# Fitting a minibinder to a Burkholderiales transcriptional regulator

The target is a transcriptional regulator from Burkholderiales, or possibly one domain of it. The site is a mostly helical surface, with a loop alongside, where nonpolar side chains lie among polar and charged ones.

Target sequence: MHEQDIAYFSGFLEEFQKESDRGGALVGAALLDARLERLLLAHMLPGKVAEDLVIGGNAPFGTFSSRINGCYAFGLITASERQDLNIVRSIRNEFAHREHGITFADSKIQGFCSSLKSRRSPEMIEQNGGYPPRQRFNDAVIFNAMQLWYRPEHAAPFKAQERAWPY

Starting binder, 87 residues: MKLKSLILRFVRPEDEPIVVEDNSLVNASKAKVLSSNEVELGVPDQGLEEGEVSSFPLKVNGKLYNAYKIKVDDKYLGVALLDEDED

Folding the sequences together gives this model.
Amino acid sequence: MHEQDIAYFSGFLEEFQKESDRGGALVGAALLDARLERLLLAHMLPGKVAEDLVIGGNAPFGTFSSRINGCYAFGLITASERQDLNIVRSIRNEFAHREHGITFADSKIQGFCSSLKSRRSPEMIEQNGGYPPRQRFNDAVIFNAMQLWYRPEHAAPFKAQERAWPY
Amino acid sequence: MKLKSLILRFVRPEDEPIVVEDNSLVNASKAKVLSSNEVELGVPDQGLEEGEVSSFPLKVNGKLYNAYKIKVDDKYLGVALLDEDED
């Protein structure tokens, strides 16, 4: 991890935990969505054709849902990552569609959080007296963002070679 | 609410105690505090694959952090985050 990336991540973490429950869900999903955009573009030949496919709400891969599906179908994310990302998307959607006053105390949102992969040891859960849903959500965002941060550097497009014809 | 984060740096096993990854609490007595927000740890005894992330509990100056480490270019780096508010 480069020094500038460490500094960015430290700053993001400090801001992220200050967010309201709704703000945290929206900001966390937006971070992961942006990382998937970069990952898809890294798998494509650079240029306007790739950008038109990925950037913008009307693009084929322009939504969080379509980017998750695209990355998975291209083998750029694992089934486990896809599962967590879809749960994050569902939580974001609950906060986006429902009236004010919703928090991570909501039973439906708690149900989504319980399906996220646990990122804490049983020892830490015991020492904290539990695993609060908001913290489980935060951990899923942070863990997946870190895993995806450098993955575009390992994603390269296949480029078919033009072949010379004698004619 | 004050949020505290730490930058984690990892040194070779010959220089520092090996941090046991699973279920292990890392105490500051096995870590070297480099600055107000930077801590040096021993390299984990179980290696990660390139780009792989894992989490572990970390205790520094009596405060418990949820820490994350990643392997990039055959080196380890990490961050740790304090979950609790400071009163």

All structures and binding effects described here are predicted by computation, not measured in a laboratory.

The binder lays its strands across the site. Its Val53, Tyr68 and Ile70 meet the helix bearing target Ile142, Phe143 and Met146, while its Leu77, Val79 and Leu81 meet the helix bearing target Ile6, Leu13 and Gln17. Each step makes one swap in the working design, meaning the best binder so far, and is compared with it.

## Around target Gln17 and Asp139

The first step, Lys4Tyr, is predicted to bind on a level with the working design. The lysine, in a binder loop, has no steady partner. Tyrosine lies against target Gln17 and Lys18 and makes a backbone hydrogen bond to Gln17, but these added contacts bring no clear benefit, and the swap is not kept.

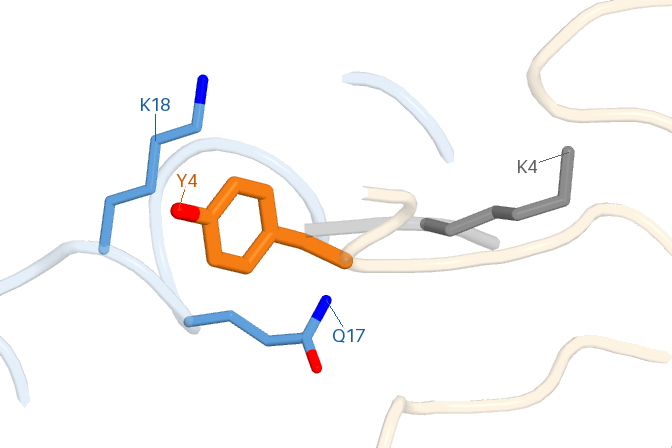
Lys4Tyr, with the old side chain in gray, the new one in orange, and target Gln17 and Lys18 in blue. Each close-up shows one of several predicted models, with close polar atoms joined by dashes; the discussion ignores those that don't recur across predictions.

Judged against the working design, the Leu81Tyr variant's modelled hold is neither firmer nor looser. On strand 6, leucine touches target Leu13 and Gln17. Tyrosine keeps Gln17, trades Leu13 for target Ile142 and hydrogen-bonds to target Asp139. Gains and losses may cancel, and leucine stays.

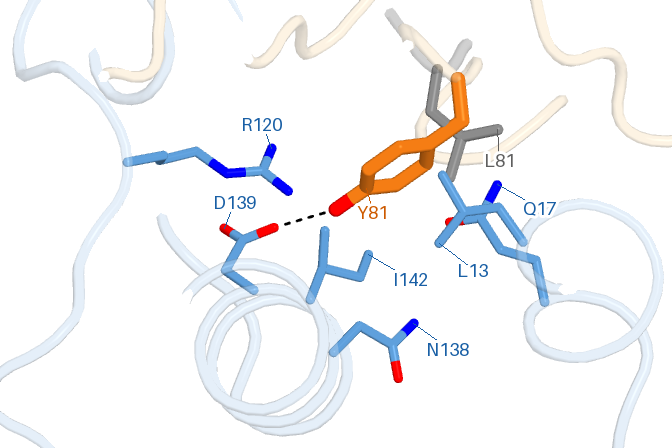
Leu81Tyr among target Leu13, Gln17, Asp139 and Ile142.

In a word, the prediction for Tyr68Phe is better. This strand 5 tyrosine hydrogen-bonds to target Asp139 and rests on target Ile142, Phe143 and Met146. Phenylalanine gives up the bond but touches all four residues. A hydroxyl must shed water to enter an interface, and here its hydrogen bond may not repay that cost. Phe68 joins the working design.

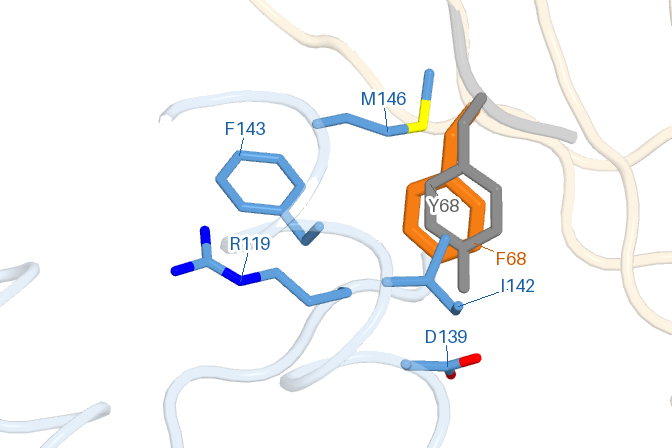
Tyr68Phe against target Asp139, Ile142, Phe143 and Met146.

## The margins of the interface

The Lys69Arg variant is expected to keep its affinity. Both side chains at this strand 5 position only graze target Met146, so exchanging one positive group for another seems to offer the target nothing new. The swap is set aside.

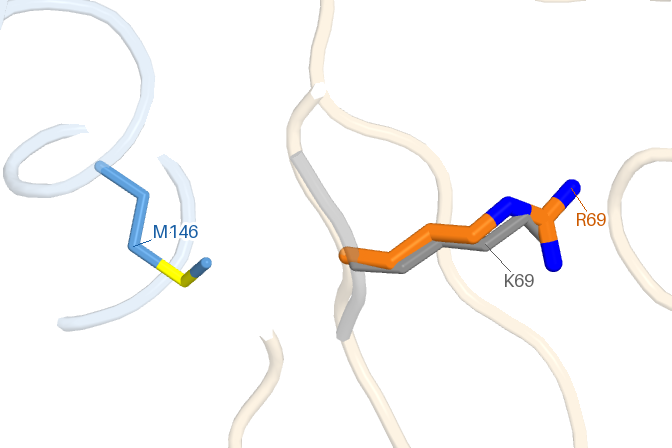
Lys69Arg near target Met146.

With Leu3Met, the computed grip is no tighter or looser than before. The leucine, in a binder loop, leans on target Gln17, whereas methionine reaches target Phe16 and Asn138. The flexible chain apparently finds an equivalent resting place, and leucine is retained.

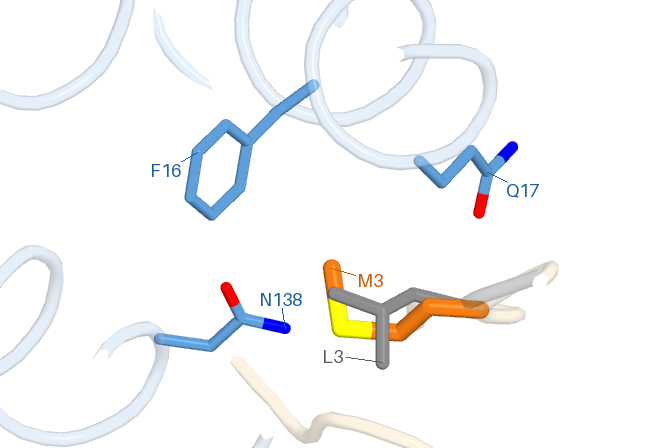
Leu3Met with target Phe16, Gln17 and Asn138.

Prediction places Leu77Gln level with the working design. On strand 6, leucine contacts target His2 and Ile6, and glutamine keeps only Ile6. Tolerance of a polar amide suggests that this position depends little on burying a hydrophobic group. The working design is unchanged.

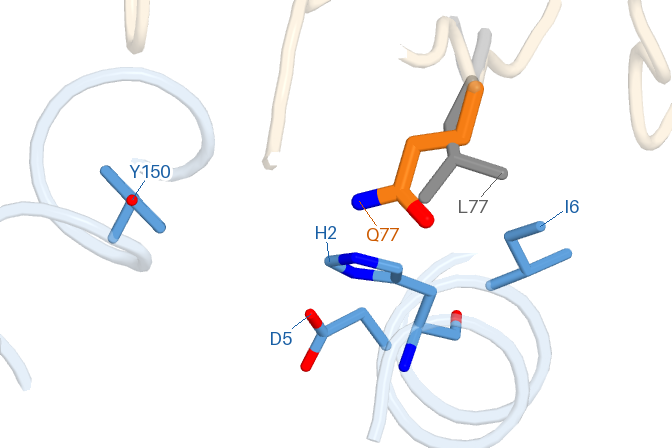
Leu77Gln beside target His2 and Ile6.

Asp73His leaves the predicted hold neither firmer nor looser. The aspartate, in a binder loop, just brushes target Met1 and His2, while histidine forms a hydrogen bond to target Glu153. At the margin, water probably competes well for such a bond. The swap is not carried forward.

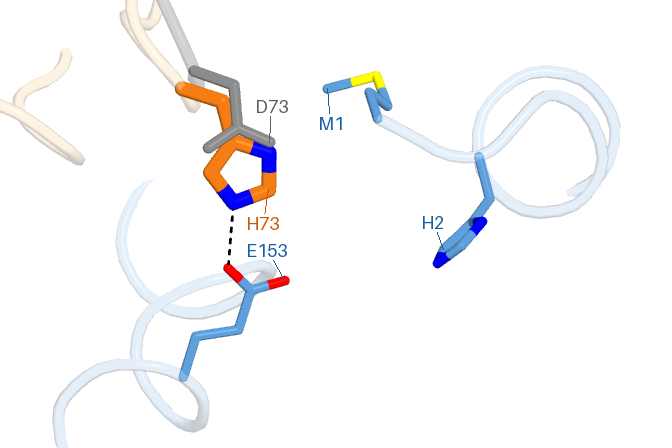
Asp73His with target Met1, His2 and Glu153.

## The helix face around target Met146

Summed up in a word, the computed result of Ile70Tyr is worse. Isoleucine on strand 5 sits against target Met146, and tyrosine touches target Tyr150 as well. Despite its longer reach, a flat, rigid ring may fit this spot less well than a compact branched chain. Isoleucine stays.

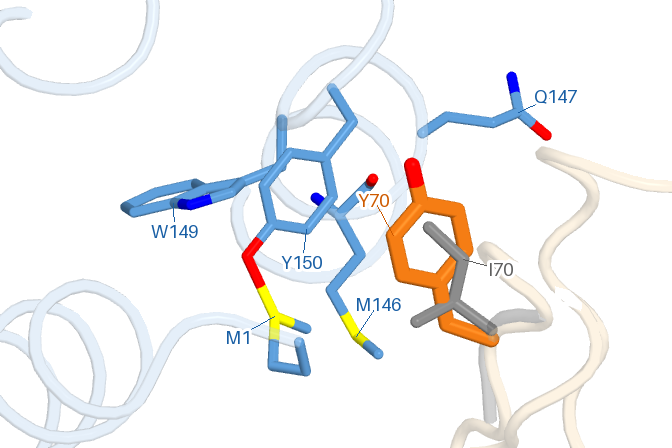
Ile70Tyr against target Met146 and Tyr150.

The Val53Trp variant loses a great deal of predicted affinity. Valine on strand 4 nestles among target Phe143, Met146 and Gln147, with a backbone hydrogen bond to Gln147. Tryptophan keeps only Phe143 of these and reaches target Arg119, while binder Phe68 loses contact with target Ile142 and Phe143. The bulky indole seems to disturb its neighbour's fit along with its own, and the swap is dropped.

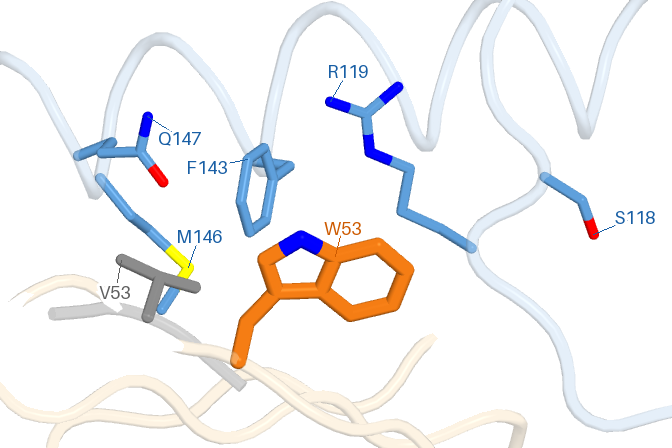
Val53Trp among target Arg119, Phe143, Met146 and Gln147.

## Positions flanking the contact surface

The Lys2Met variant's modelled grip is much the same as before. Neither side chain, in the loop at the binder's N-terminus, makes lasting contact with the target, which probably explains why losing the charge matters little. Lysine remains.

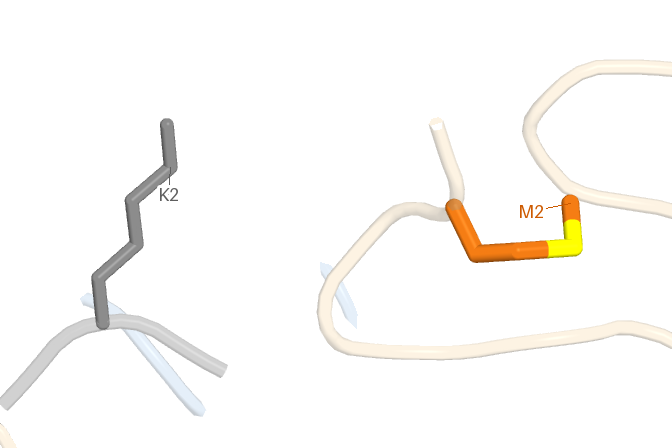
Lys2Met, with the old binder laid onto the new pose and no target residue near enough to draw.

Computation places Lys69Tyr above the working design. On strand 5, tyrosine only skims target Met146, as lysine and arginine do, and the differences appear elsewhere. Binder Arg9 gives up its salt bridge to target Glu3 and settles on target Ile6 and Ser10, and binder Val11 also meets Ser10. Binder Phe68 leaves target Met146, and binder Asp83 loses its salt bridge to target Arg120. The binder may seat itself a little differently, but the tyrosine's own contacts do not explain the gain. Tyr69 is carried forward with Phe68.

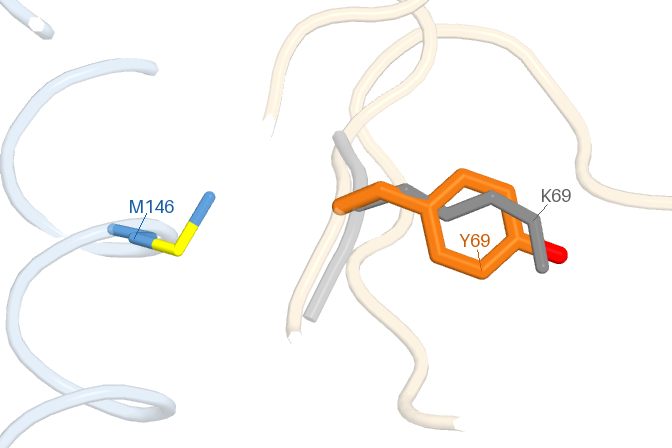
Lys69Tyr near target Met146.

Against this new working design, the Asp83Glu variant's predicted hold is looser. The aspartate, in a binder loop, is in marginal contact with target Gln17, and the longer glutamate has no steady partner. Farther off, binder Arg9 and Val11 leave target Ser10, and Val11 also leaves target Leu13. Those losses may matter, though it is unclear how one extra methylene would cause them. Aspartate stays.

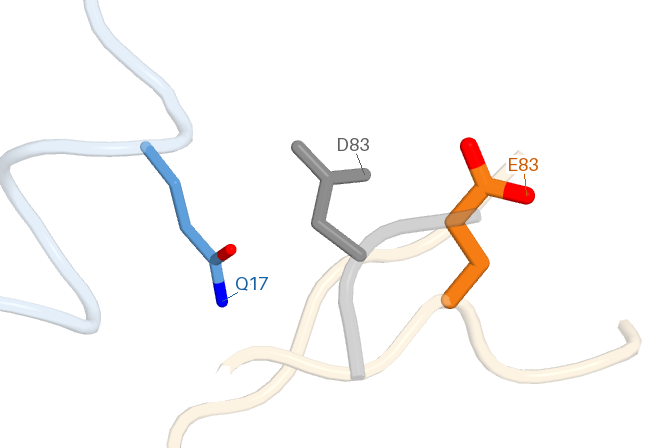
Asp83Glu near target Gln17.

## Between target Arg119 and Ile142

The one-word forecast for Asn66His is worse. Asparagine on strand 5 hydrogen-bonds to both the backbone of target Arg119 and target Asp139, while lying against target Arg120 and Met124. Histidine keeps the packing but makes neither bond, and the binder shifts on the target. The small amide appears to have a bridging geometry that the ring cannot copy, and it is retained.

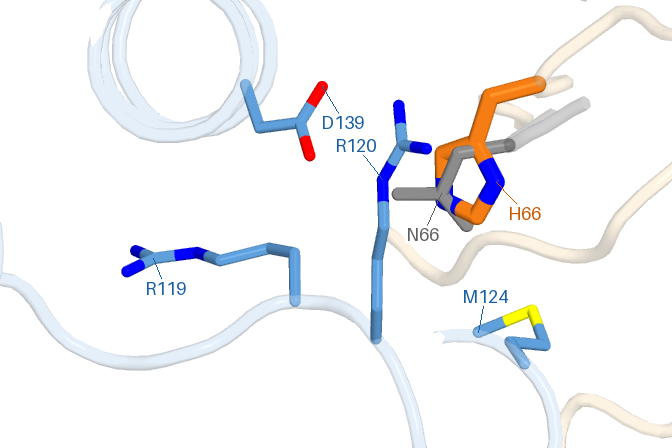
Asn66His among target Arg119, Arg120, Met124 and Asp139.

The Phe68Ala variant suffers a large loss of computed affinity. The ring on strand 5 spans target Arg119, Asp139, Ile142 and Phe143, whereas alanine touches only target Phe143 and Met146. A methyl group probably leaves a hollow in the middle of the interface. Phenylalanine stays.

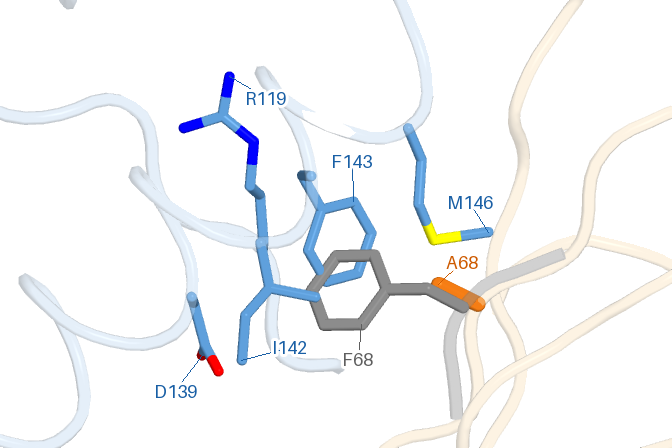
Phe68Ala with target Arg119, Asp139, Ile142, Phe143 and Met146.

With Leu81Ala, the expected grip is looser than before. In the working design, this strand 6 leucine lies on target Leu13 and Ile142, linking two helices. Alanine scarcely reaches target Gln17 and Ile142. Since tyrosine is tolerated here in an earlier step, the need seems to be for enough bulk to span the gap. The swap is discarded.

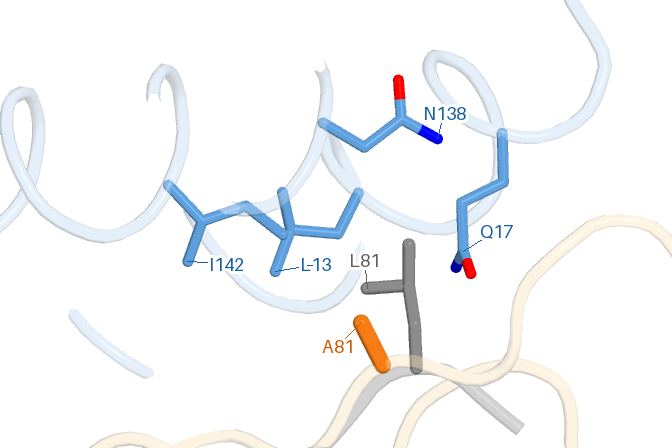
Leu81Ala with target Leu13, Gln17 and Ile142.

Prediction puts Phe68His below the working design. Histidine still touches target Asp139, Ile142 and Phe143 and adds a hydrogen bond to Asp139, but it loses target Arg119 and the binder's pose moves. Tyrosine and histidine both offer that bond and both fare worse than phenylalanine, which suggests that a nonpolar ring is worth more here. Phe68 is kept.

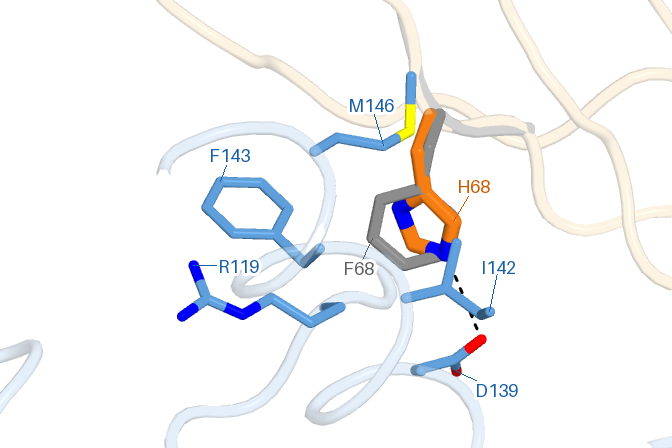
Phe68His against target Arg119, Asp139, Ile142 and Phe143.

## From target Tyr150 across to Phe9

Compared with the working design, the Ile70Phe variant's modelled hold is far looser. The strand 5 isoleucine now contacts target Met1, Met146 and Tyr150. Phenylalanine loses Met1, and binder Glu50 loses its hydrogen bond to target Tyr150. Both aromatic swaps here do poorly, so the ring's shape is a likelier cause than tyrosine's hydroxyl. Isoleucine remains.

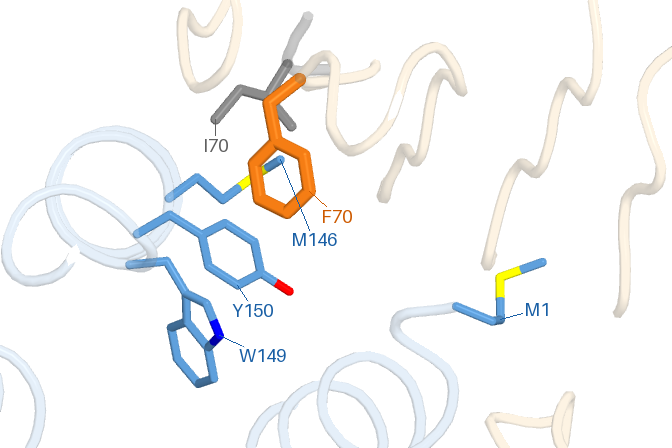
Ile70Phe with target Met1, Met146 and Tyr150.

In brief, Val79Phe is predicted to be much worse. Valine on strand 6 fits against target Ile6, Phe9 and Leu13. Phenylalanine keeps these and adds target Ile142 and Met146, but binder Arg9 parts from target Ile6 and Ser10, and binder Val11 from Ser10. The ring may overfill the space and lift strand 1 away, so touching more residues need not mean a better fit. Valine stays.

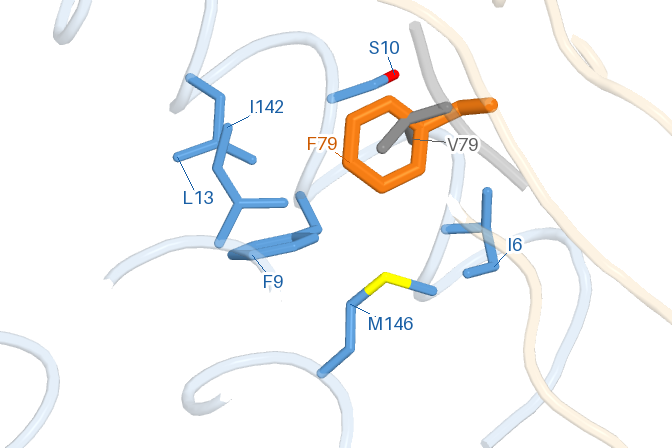
Val79Phe among target Ile6, Phe9, Ser10, Leu13, Ile142 and Met146.

## The interface as a whole

The best design overall carries Tyr68Phe and Lys69Tyr. It is predicted to bind better than the starting binder, and its interface is modelled with confidence.

Final sequence: MKLKSLILRFVRPEDEPIVVEDNSLVNASKAKVLSSNEVELGVPDQGLEEGEVSSFPLKVNGKLYNAFYIKVDDKYLGVALLDEDED

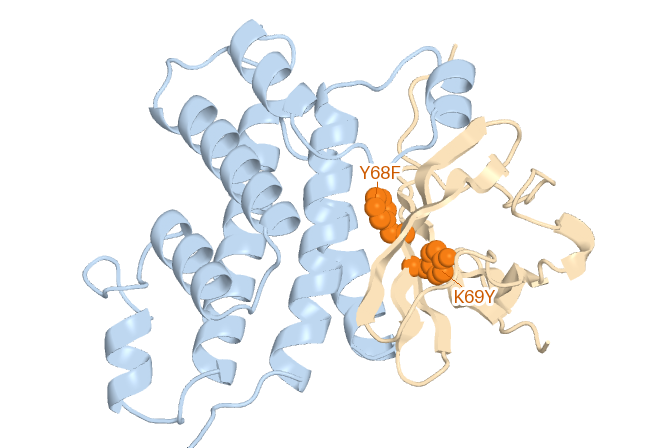
The final complex, with the target in pale blue, the binder in pale orange, and binder Phe68 and Tyr69 as orange spheres.

The predictions favor a binder whose strands present a closely sized nonpolar surface to the target's helices. At binder position 68 they prefer phenylalanine, set against target Ile142 and Phe143, to a polar ring or a small side chain. Around it they favor the compact, branched Val53, Ile70 and Val79, a side chain of leucine's bulk at position 81, and Asn66 to bridge target Arg119 and Asp139. They also prefer tyrosine at binder position 69 and aspartate over glutamate at 83, for reasons the contacts leave open.

The swaps tried at binder positions 2, 3, 4, 73 and 77 make little predicted difference, even when they add a hydrogen bond. What the predictions disfavor most is hollowing out binder position 68 or putting an aromatic ring at 53, 70 or 79, where a branched aliphatic side chain already appears to fill the space.